# Editing an antibody Fv against a histidine-containing phosphotransfer protein

This site on the histidine-containing phosphotransfer protein from Triticinae posed a problem of mixed chemistry. Its largely helical surface set acidic side chains among methionines and leucines, so a binder had to cover greasy patches without stranding the neighbouring carboxylates away from water or a polar partner.

Target sequence: MFLHEADMMLNDITSLMNLPVVDFEMVGELVHQLKACSSSVGARKVNLACVHFQQFYEGKSKERCLMALNVLRNEFYDVRDRLQTIMQVASYVPMLAFD

Starting Fv: VH: QVQLTESGPGLVAPSQSLSITCTVSGFSLSSYAVHWVRQPPGKGLEWLVVIFSRGKTDYNSALKSRLSISKDNSKSQVFLKMNSLQTDDTAMYYCARGLIMQYWGQGTTLTVSS VL: DIELTQSPATLSVTPGDSVSLSCRASQSVYDALHWYQQKSHESPRLLIKYANQLLSGIPSRFSGSGSGTDFTLSINSVETEDFGMYFCQQDGGRPWTFGGGTKLEIK

Computed backbone of the complex, before any changes:
Amino acid sequence: MFLHEADMMLNDITSLMNLPVVDFEMVGELVHQLKACSSSVGARKVNLACVHFQQFYEGKSKERCLMALNVLRNEFYDVRDRLQTIMQVASYVPMLAFD
Amino acid sequence: QVQLTESGPGLVAPSQSLSITCTVSGFSLSSYAVHWVRQPPGKGLEWLVVIFSRGKTDYNSALKSRLSISKDNSKSQVFLKMNSLQTDDTAMYYCARGLIMQYWGQGTTLTVSS
Amino acid sequence: DIELTQSPATLSVTPGDSVSLSCRASQSVYDALHWYQQKSHESPRLLIKYANQLLSGIPSRFSGSGSGTDFTLSINSVETEDFGMYFCQQDGGRPWTFGGGTKLEIK
């Protein structure tokens, strides 16, 4: 499920960024995974934030990566809030017309 | 469901080469890293190599001269080659998915014996 | 290479006992220490990542602590399905390494 997997990836990215010496290959791997997951569910703003983040970990700038992580996290929270709202509405109103 | 399955020759003579395949399903190799790890009978685990989702590789330096990893994303396969096999290369060989190895295959046994 | 030393080599316990397994690194691995369970004839199963983060689906009787060089896996009230091998693994420095393991066995 996208929300759970993305939350775990963001937590792991945060853990890696908090290490004294940042392993940017590992950070890049997780950001790449999150980009792929966001594409498959159409979370466009999360996807674009991952693309932007990619430029900074390739440049090995911890400061820029922390800024990009903050943007990415905010975009994920926005998607999470929208999806939770949609699921609440769907459970309240029967899905009679989706076919 | 995420699944990894190793396949290999089982028995190989010393000085020969090993070729093992990890076939994956339930995820794309373009999105996830895959590791090879081995375990000699009755002993602990030894990390061999990783291939990252974007294709970069990182090898255990003690074995780097004898190891090669590659993958074919379209076939969902990761390949391990090891040259100059000796009897102490006898082990269970596992592939595992993830930066932190959460999903493991069942392993394939390699016996190196004359 | 960063050596991981696990102790004790074997723990013999009765179900219901609480146990602690030690993993000591030869140099700091920060929080980059993970714990695995391996039962006979099975693949390793990830229990804990980053010293203390319990994986989804792992019983809450498992917990981890430590940082730097000294790490502990704790099992409160061991159950019969918990018997087997436990390994620590670090990815704080290349090559990535595993400890020699602790065998948890029924008394």

All structures and effects here were computed rather than measured, with each outcome resting on a model's assessment of the predicted interface. Binder residues carry H: for the heavy chain or L: for the light chain, and unprefixed residues belong to the target. Numbering is sequential along each chain, without an antibody scheme. Each round was compared with the parent, the best design up to that point.

## Round 1: H:S53Y, L:S56E, L:R94K and L:W96F

H:Ser53 hydrogen-bonded to Glu29 through both backbone and side chain, L:Arg94 formed a salt bridge with Asp23, and L:Trp96 lay against Met26. L:Ser56 had no consistent contact. Together, the four edits were expected to reduce affinity sharply. The variant could not be placed reliably on the target. A tyrosine crowding the snug serine site was one plausible cause, but no edit could be singled out.

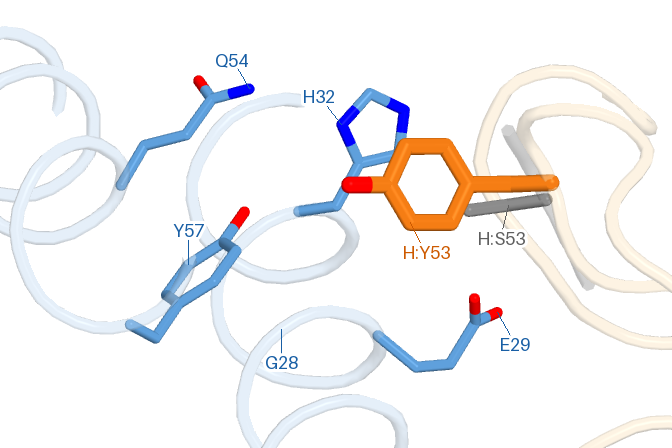
H:S53Y overlaid on the parent's pose near Glu29, His32 and Tyr57, with the old side chain gray, the new one orange and target residues blue. The close-ups each come from a single predicted structure, whose polar contacts are dashed; the description keeps to bonds found in a majority of the models.

## Round 2: H:S53D

The serine bonded to Glu29 was changed alone, this time to aspartate. A large reduction in affinity was expected, and no dependable binding arrangement emerged. Aspartate probably failed because it replaced a hydrogen-bond donor with a negative charge right beside the target's carboxylate.

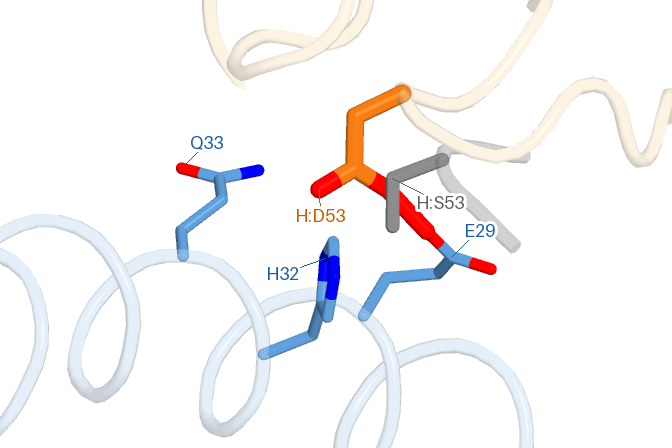
H:S53D with target residues Glu29, His32 and Gln33.

## Round 3: H:S30F

Phenylalanine replaced H:Ser30, a CDR-H1 residue joined to His32 by a backbone hydrogen bond. The edit was expected to reduce affinity greatly, and it left the Fv's placement uncertain. A backbone bond can survive a change of side chain, but this bulky ring may have disturbed the loop shape that presented it.

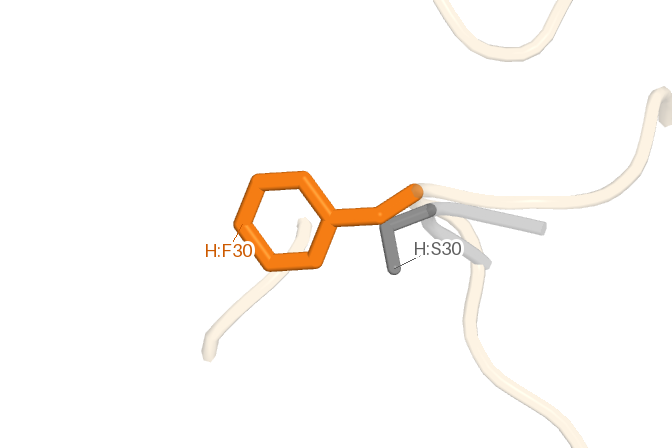
H:S30F overlaid on the parent's pose, with no target residue near enough to be drawn.

## Round 4: H:S31T

H:Ser31, which only grazed Glu29, His32, Gln33 and Ala36, became threonine. This was expected to enhance affinity, and the variant became the parent. H:Thr31 settled against Gln33 and Ala36, while elsewhere L:Lys49 gained packing against Asp12. The added methyl group likely filled a small gap along the helix without sacrificing the hydroxyl.

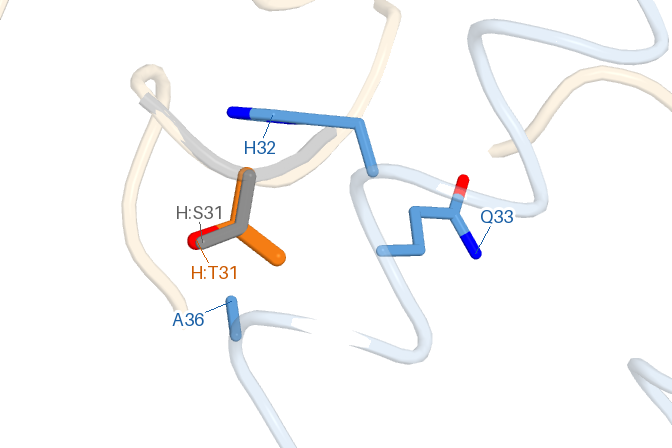
H:S31T beside His32, Gln33 and Ala36 of the target.

## Round 5: H:F52W

The ring of H:Phe52 in CDR-H2 rested on Glu25 and Glu29. Enlarging it to tryptophan was expected to reduce affinity, so phenylalanine stayed. Tryptophan met the same two glutamates, leaving the loss unexplained by contacts. Its larger ring may simply have fitted less comfortably.

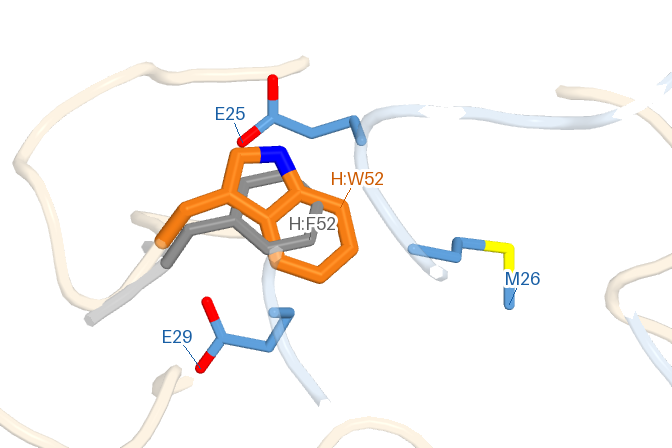
H:F52W with Glu25, Met26 and Glu29 of the target.

## Round 6: H:Q102Y

Tyrosine replaced H:Gln102, a CDR-H3 residue that scarcely reached Met8. The expected result was enhanced affinity, and the edit joined H:S31T in the parent. H:Tyr102 pressed against Met8 and hydrogen-bonded to Asp12, offering a ring to the methionine and a hydroxyl to the acid. That pairing apparently outweighed the packing lost between H:Ala33 and Glu29, L:Tyr30 and Leu19, and L:Lys49 and Asp12.

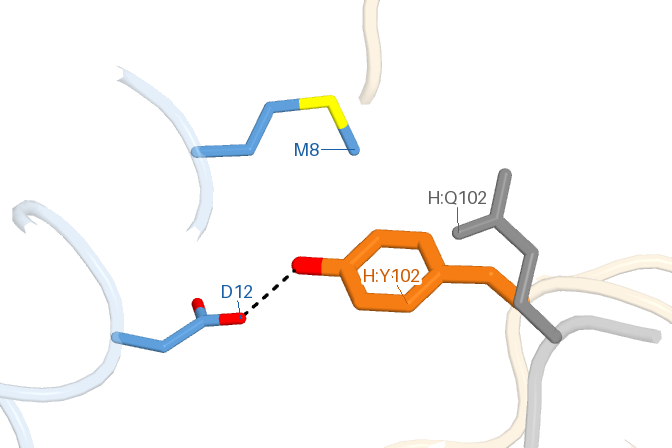
H:Q102Y alongside target residues Met8 and Asp12.

## Round 7: H:R54L, H:K56H, H:L99G and L:D91G

H:Arg54 lay against His32 and hydrogen-bonded to Tyr57, while H:Lys56 formed a salt bridge with Glu25. H:Leu99 covered Met26, Glu29 and Leu30, and L:Asp91 also touched Met26. Replacing all four was expected to reduce affinity severely, and no credible complex was obtained. Removing positive charges and hydrophobic packing at once probably stripped away too much, although the individual costs were unknown.

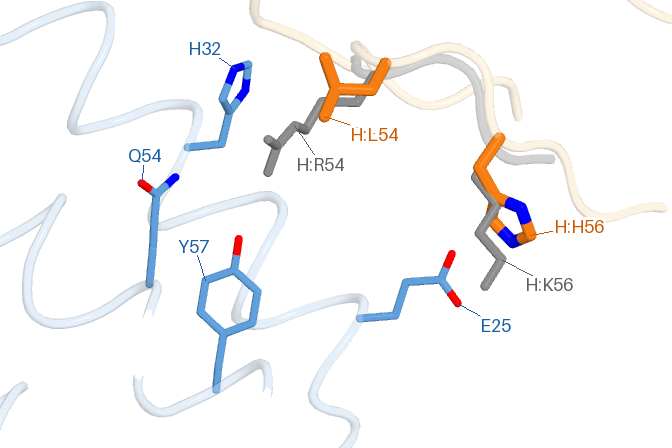
H:R54L and H:K56H overlaid on the parent's pose, with Glu25, His32, Gln54 and Tyr57.

## Round 8: L:D31N

L:Asp31 in CDR-L1, in marginal contact with Leu19, was exchanged for its neutral amide. Expected affinity was essentially unchanged, and the parent was kept. Asparagine was just as peripheral, though L:Tyr30 regained its contact with Leu19. The charge at this edge seemed to matter little.

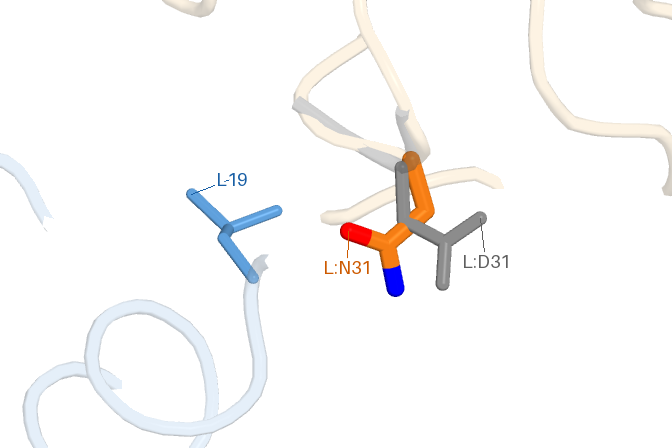
L:D31N near target Leu19.

## Round 9: H:Y103N, L:A32I, L:K49D and L:Y50P

H:Tyr103 and L:Ala32 merely brushed Glu5 and Leu19, respectively. The framework residue L:Lys49 formed a salt bridge with Asp12, and L:Tyr50 spread across Asp12, Ser15 and Leu16. The four edits were expected to leave affinity about where it was, and none was carried forward.

L:Asp49 put a like charge near Asp12, L:Pro50 and H:Asn103 had no lasting contacts, and L:Ile32 only skimmed Ser15 and Leu19. L:Gln53 also lost its hydrogen bond to Ser15. New packing may have compensated, as H:Ile100 met Asp12, L:Tyr30 met Leu19 and L:Ala51 met Asn11. This flank appeared able to rearrange at little net cost.

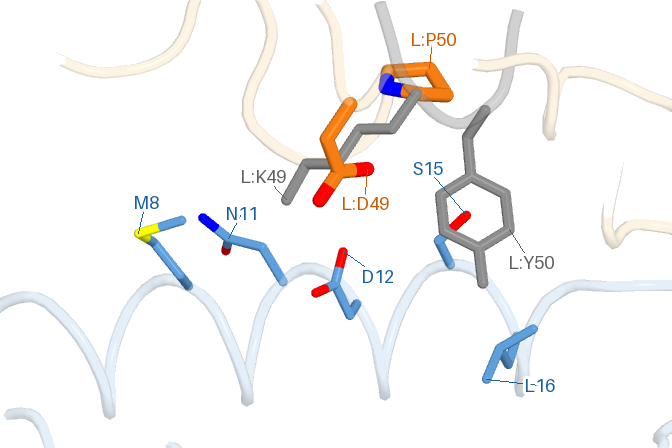
L:K49D and L:Y50P facing Met8, Asn11, Asp12, Ser15 and Leu16.

## Round 10: H:S30T

H:Ser30, by now only lightly touching His32, became threonine. No appreciable change in affinity was expected, and serine was retained. H:Thr30 restored the backbone hydrogen bond to His32 without evident benefit. Set beside the phenylalanine result, this suggested that the position accommodated a small polar residue more readily than a large ring.

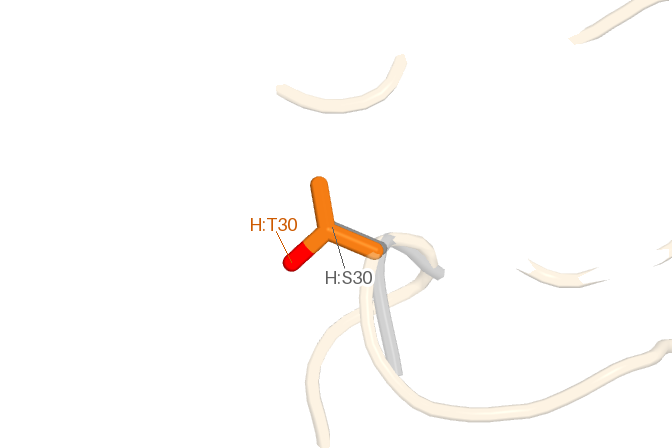
H:S30T, with no target residue within drawing distance.

## Round 11: H:S30V, H:T31P, L:Y50R and L:D91L

In the parent, H:Ser30 grazed His32 and H:Thr31 fitted against Gln33 and Ala36. L:Tyr50 covered Asp12, Ser15 and Leu16, and L:Asp91 touched Met26. The combination was expected to reduce affinity and was dropped.

L:Arg50 gained a salt bridge to Asp12 but gave up Leu16, and H:Pro31 kept only Ala36. H:Val30 and L:Leu91 made the same contacts as their predecessors. Although H:Ala33 and L:Tyr30 recovered some packing, H:Arg54 came off His32 and H:Tyr102 lost both Met8 and Asp12. Those losses plausibly outweighed the new charge pair, but could not be traced to one edit.

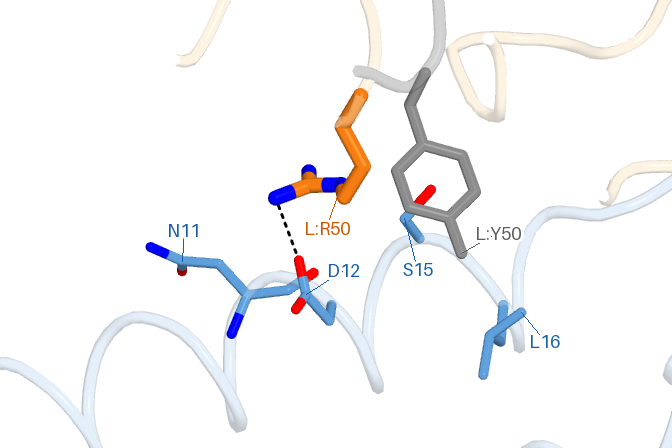
L:Y50R with target residues Asn11, Asp12, Ser15 and Leu16.

## Round 12: H:F52Y

A hydroxyl was added to H:Phe52, which in this parent rested on Glu29. Affinity was expected to hold steady, and the parent stood. Tyrosine kept the same contact and made no new hydrogen bond to the target, suggesting that the six-membered ring did the work.

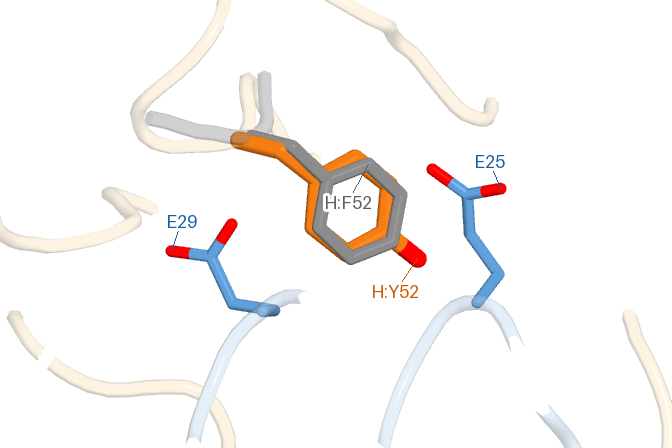
H:F52Y beside target Glu25 and Glu29.

## Round 13: L:D91N

Asparagine replaced L:Asp91, which sat against Met26 from CDR-L3. The edit was expected to be neutral for affinity and was not adopted in this round. L:Asn91 made only glancing contact with Met26, so neither the charge nor that packing seemed essential.

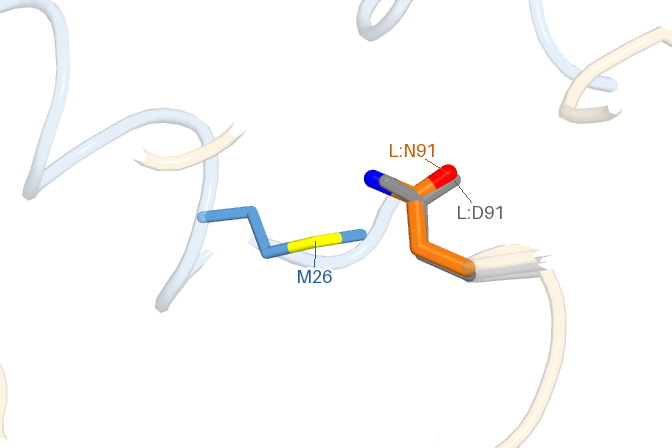
L:D91N next to target Met26.

## Round 14: L:R94F

L:Arg94 in CDR-L3 formed salt bridges with both Asp23 and Glu25 in this parent. Substituting phenylalanine was expected to reduce affinity drastically. No well-defined complex remained, most likely because an uncharged ring could not partner the two carboxylates.

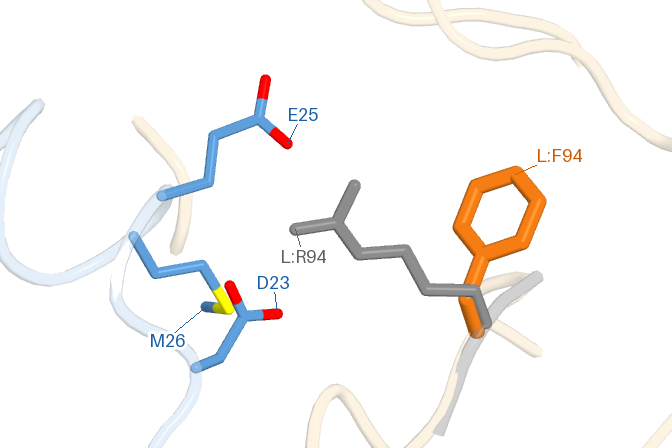
L:R94F overlaid on the parent's pose near Asp23, Glu25 and Met26.

## Round 15: H:R54N

H:Arg54, which lay along His32 and hydrogen-bonded to Tyr57, was shortened to asparagine. A steep reduction in affinity was expected, and the binding geometry became unreliable. Asparagine can donate hydrogen bonds too, but it probably lacked the reach, and it offered no positive charge to this acidic surface.

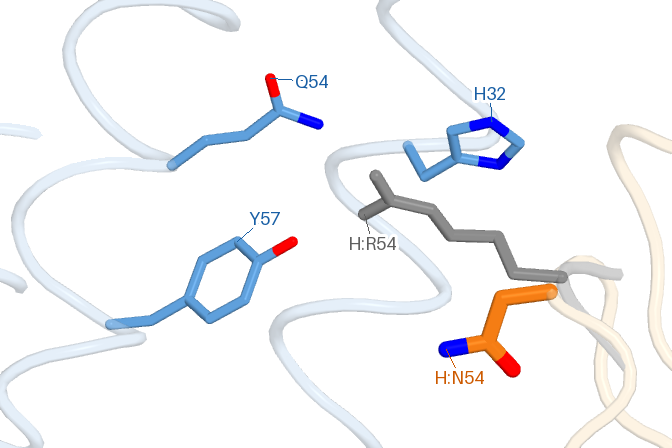
H:R54N overlaid on the parent's pose, with His32, Gln54 and Tyr57.

## Round 16: H:Y32K

Lysine replaced H:Tyr32, a CDR-H1 residue that leaned on Gln33. This edit was expected to reduce affinity by a wide margin. H:Lys32 still touched Gln33 and even hydrogen-bonded to it, but the Fv shifted on the target. H:Thr31 lost Gln33 and Ala36, and H:Arg54 lost its bond to Tyr57. The aromatic ring had probably helped hold these loops in register, which an extra positive charge could not do.

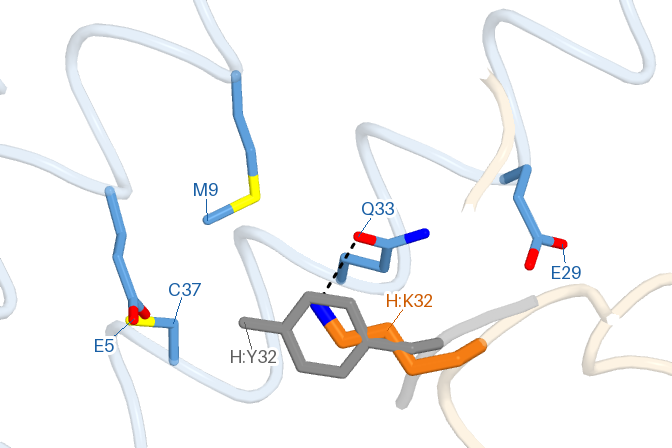
H:Y32K among target residues Glu5, Met9, Glu29, Gln33 and Cys37.

## Round 17: H:T31S, H:Y32H, H:F52V and L:W96L

Each edit shrank a contacting side chain: H:Thr31 on Gln33 and Ala36, H:Tyr32 on Gln33, H:Phe52 on Glu29, and L:Trp96 on Met26. The set was expected to reduce affinity heavily, and the Fv found no convincing position. Reversing the earlier threonine gain while trimming three aromatic residues likely eroded the fit, though their shares could not be separated.

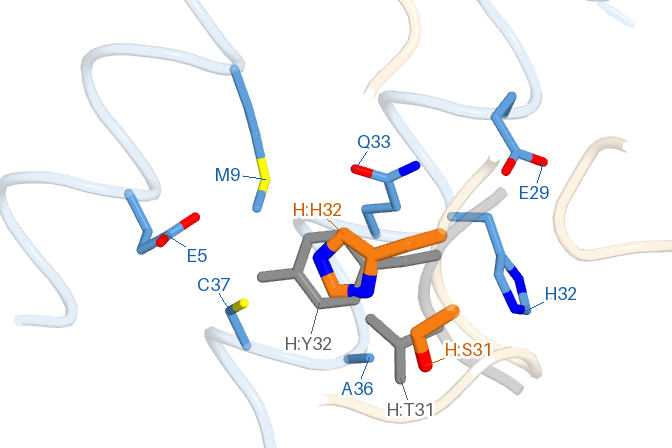
H:T31S and H:Y32H with target residues including Glu29, His32, Gln33 and Ala36.

## Round 18: H:L29V, H:F52Y, H:I100L and L:D91N

H:Leu29 had no consistent target contact, and H:Ile100 only brushed Asp12. H:Phe52 rested on Glu29 and L:Asp91 on Met26. Together these conservative edits were expected to enhance affinity, and all four were kept.

The contacts did not explain the gain, since H:Val29, H:Tyr52 and H:Leu100 behaved like their predecessors and L:Asn91 drew back from Met26. H:F52Y and L:D91N had each been neutral alone, which pointed to the other two edits or to a joint effect, perhaps on loop shape.

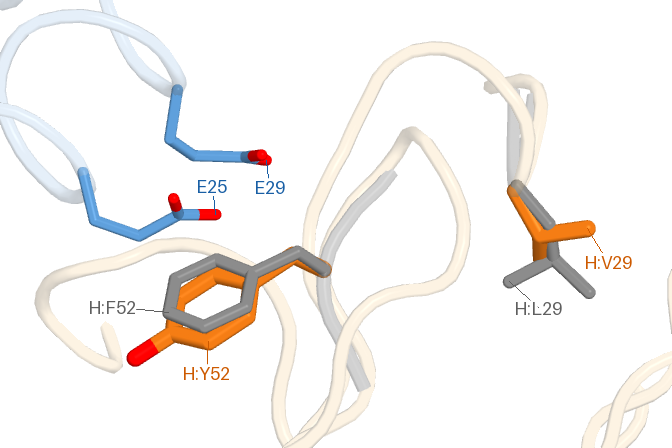
H:F52Y and H:L29V with target Glu25 and Glu29.

## The design with H:L29V, H:S31T, H:F52Y, H:I100L, H:Q102Y and L:D91N

The round 18 variant was the best overall. Its interface was modelled with confidence, and its six edits together were expected to enhance affinity greatly over the starting Fv.

Final Fv: VH: QVQLTESGPGLVAPSQSLSITCTVSGFSVSTYAVHWVRQPPGKGLEWLVVIYSRGKTDYNSALKSRLSISKDNSKSQVFLKMNSLQTDDTAMYYCARGLLMYYWGQGTTLTVSS VL: DIELTQSPATLSVTPGDSVSLSCRASQSVYDALHWYQQKSHESPRLLIKYANQLLSGIPSRFSGSGSGTDFTLSINSVETEDFGMYFCQQNGGRPWTFGGGTKLEIK

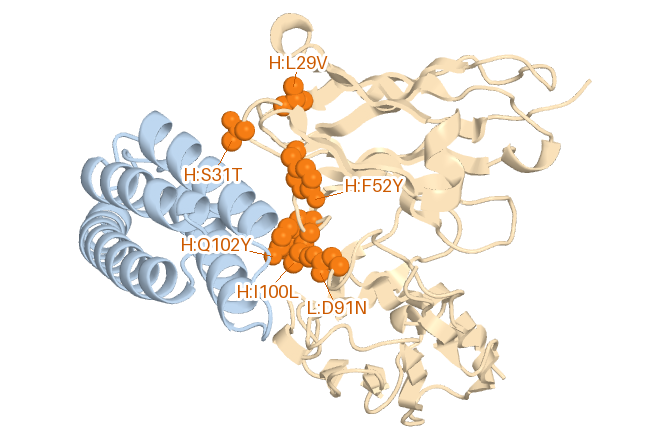
The whole final complex, with the target pale blue, the binder pale orange and side chains that differ from the start as orange spheres.

## What this target wants from a binder

The predictions favored a closely fitted heavy-chain grip on the helix running from Glu25 to Cys37. That meant a small hydrogen-bond donor at H:Ser53 for Glu29, a long cation at H:Arg54 for His32 and Tyr57, and an aromatic ring at H:Tyr32 for Gln33. In the light chain, they favored L:Arg94 opposite Asp23. Phenylalanine or tyrosine suited H:52. H:Lys56 paired with Glu25, while H:Leu99 and L:Trp96 covered Met26, but these three were only edited in groups, so their individual importance was less certain.

The predicted gains traceable to single edits came from filling out weak contacts, with threonine at H:31 against Gln33 and Ala36, and tyrosine at H:102 spanning Met8 and Asp12. L:31 and L:91 tolerated loss of their charge, and the flank around L:49 and L:50 absorbed one extensive change.

The predictions argued against an acid at H:53, a large ring at H:30, tryptophan at H:52, and giving up H:Arg54 or L:Arg94. They also gave no support to adding positive charge merely because the target was acidic, since both variants that introduced a new cation lost established contacts and fared worse.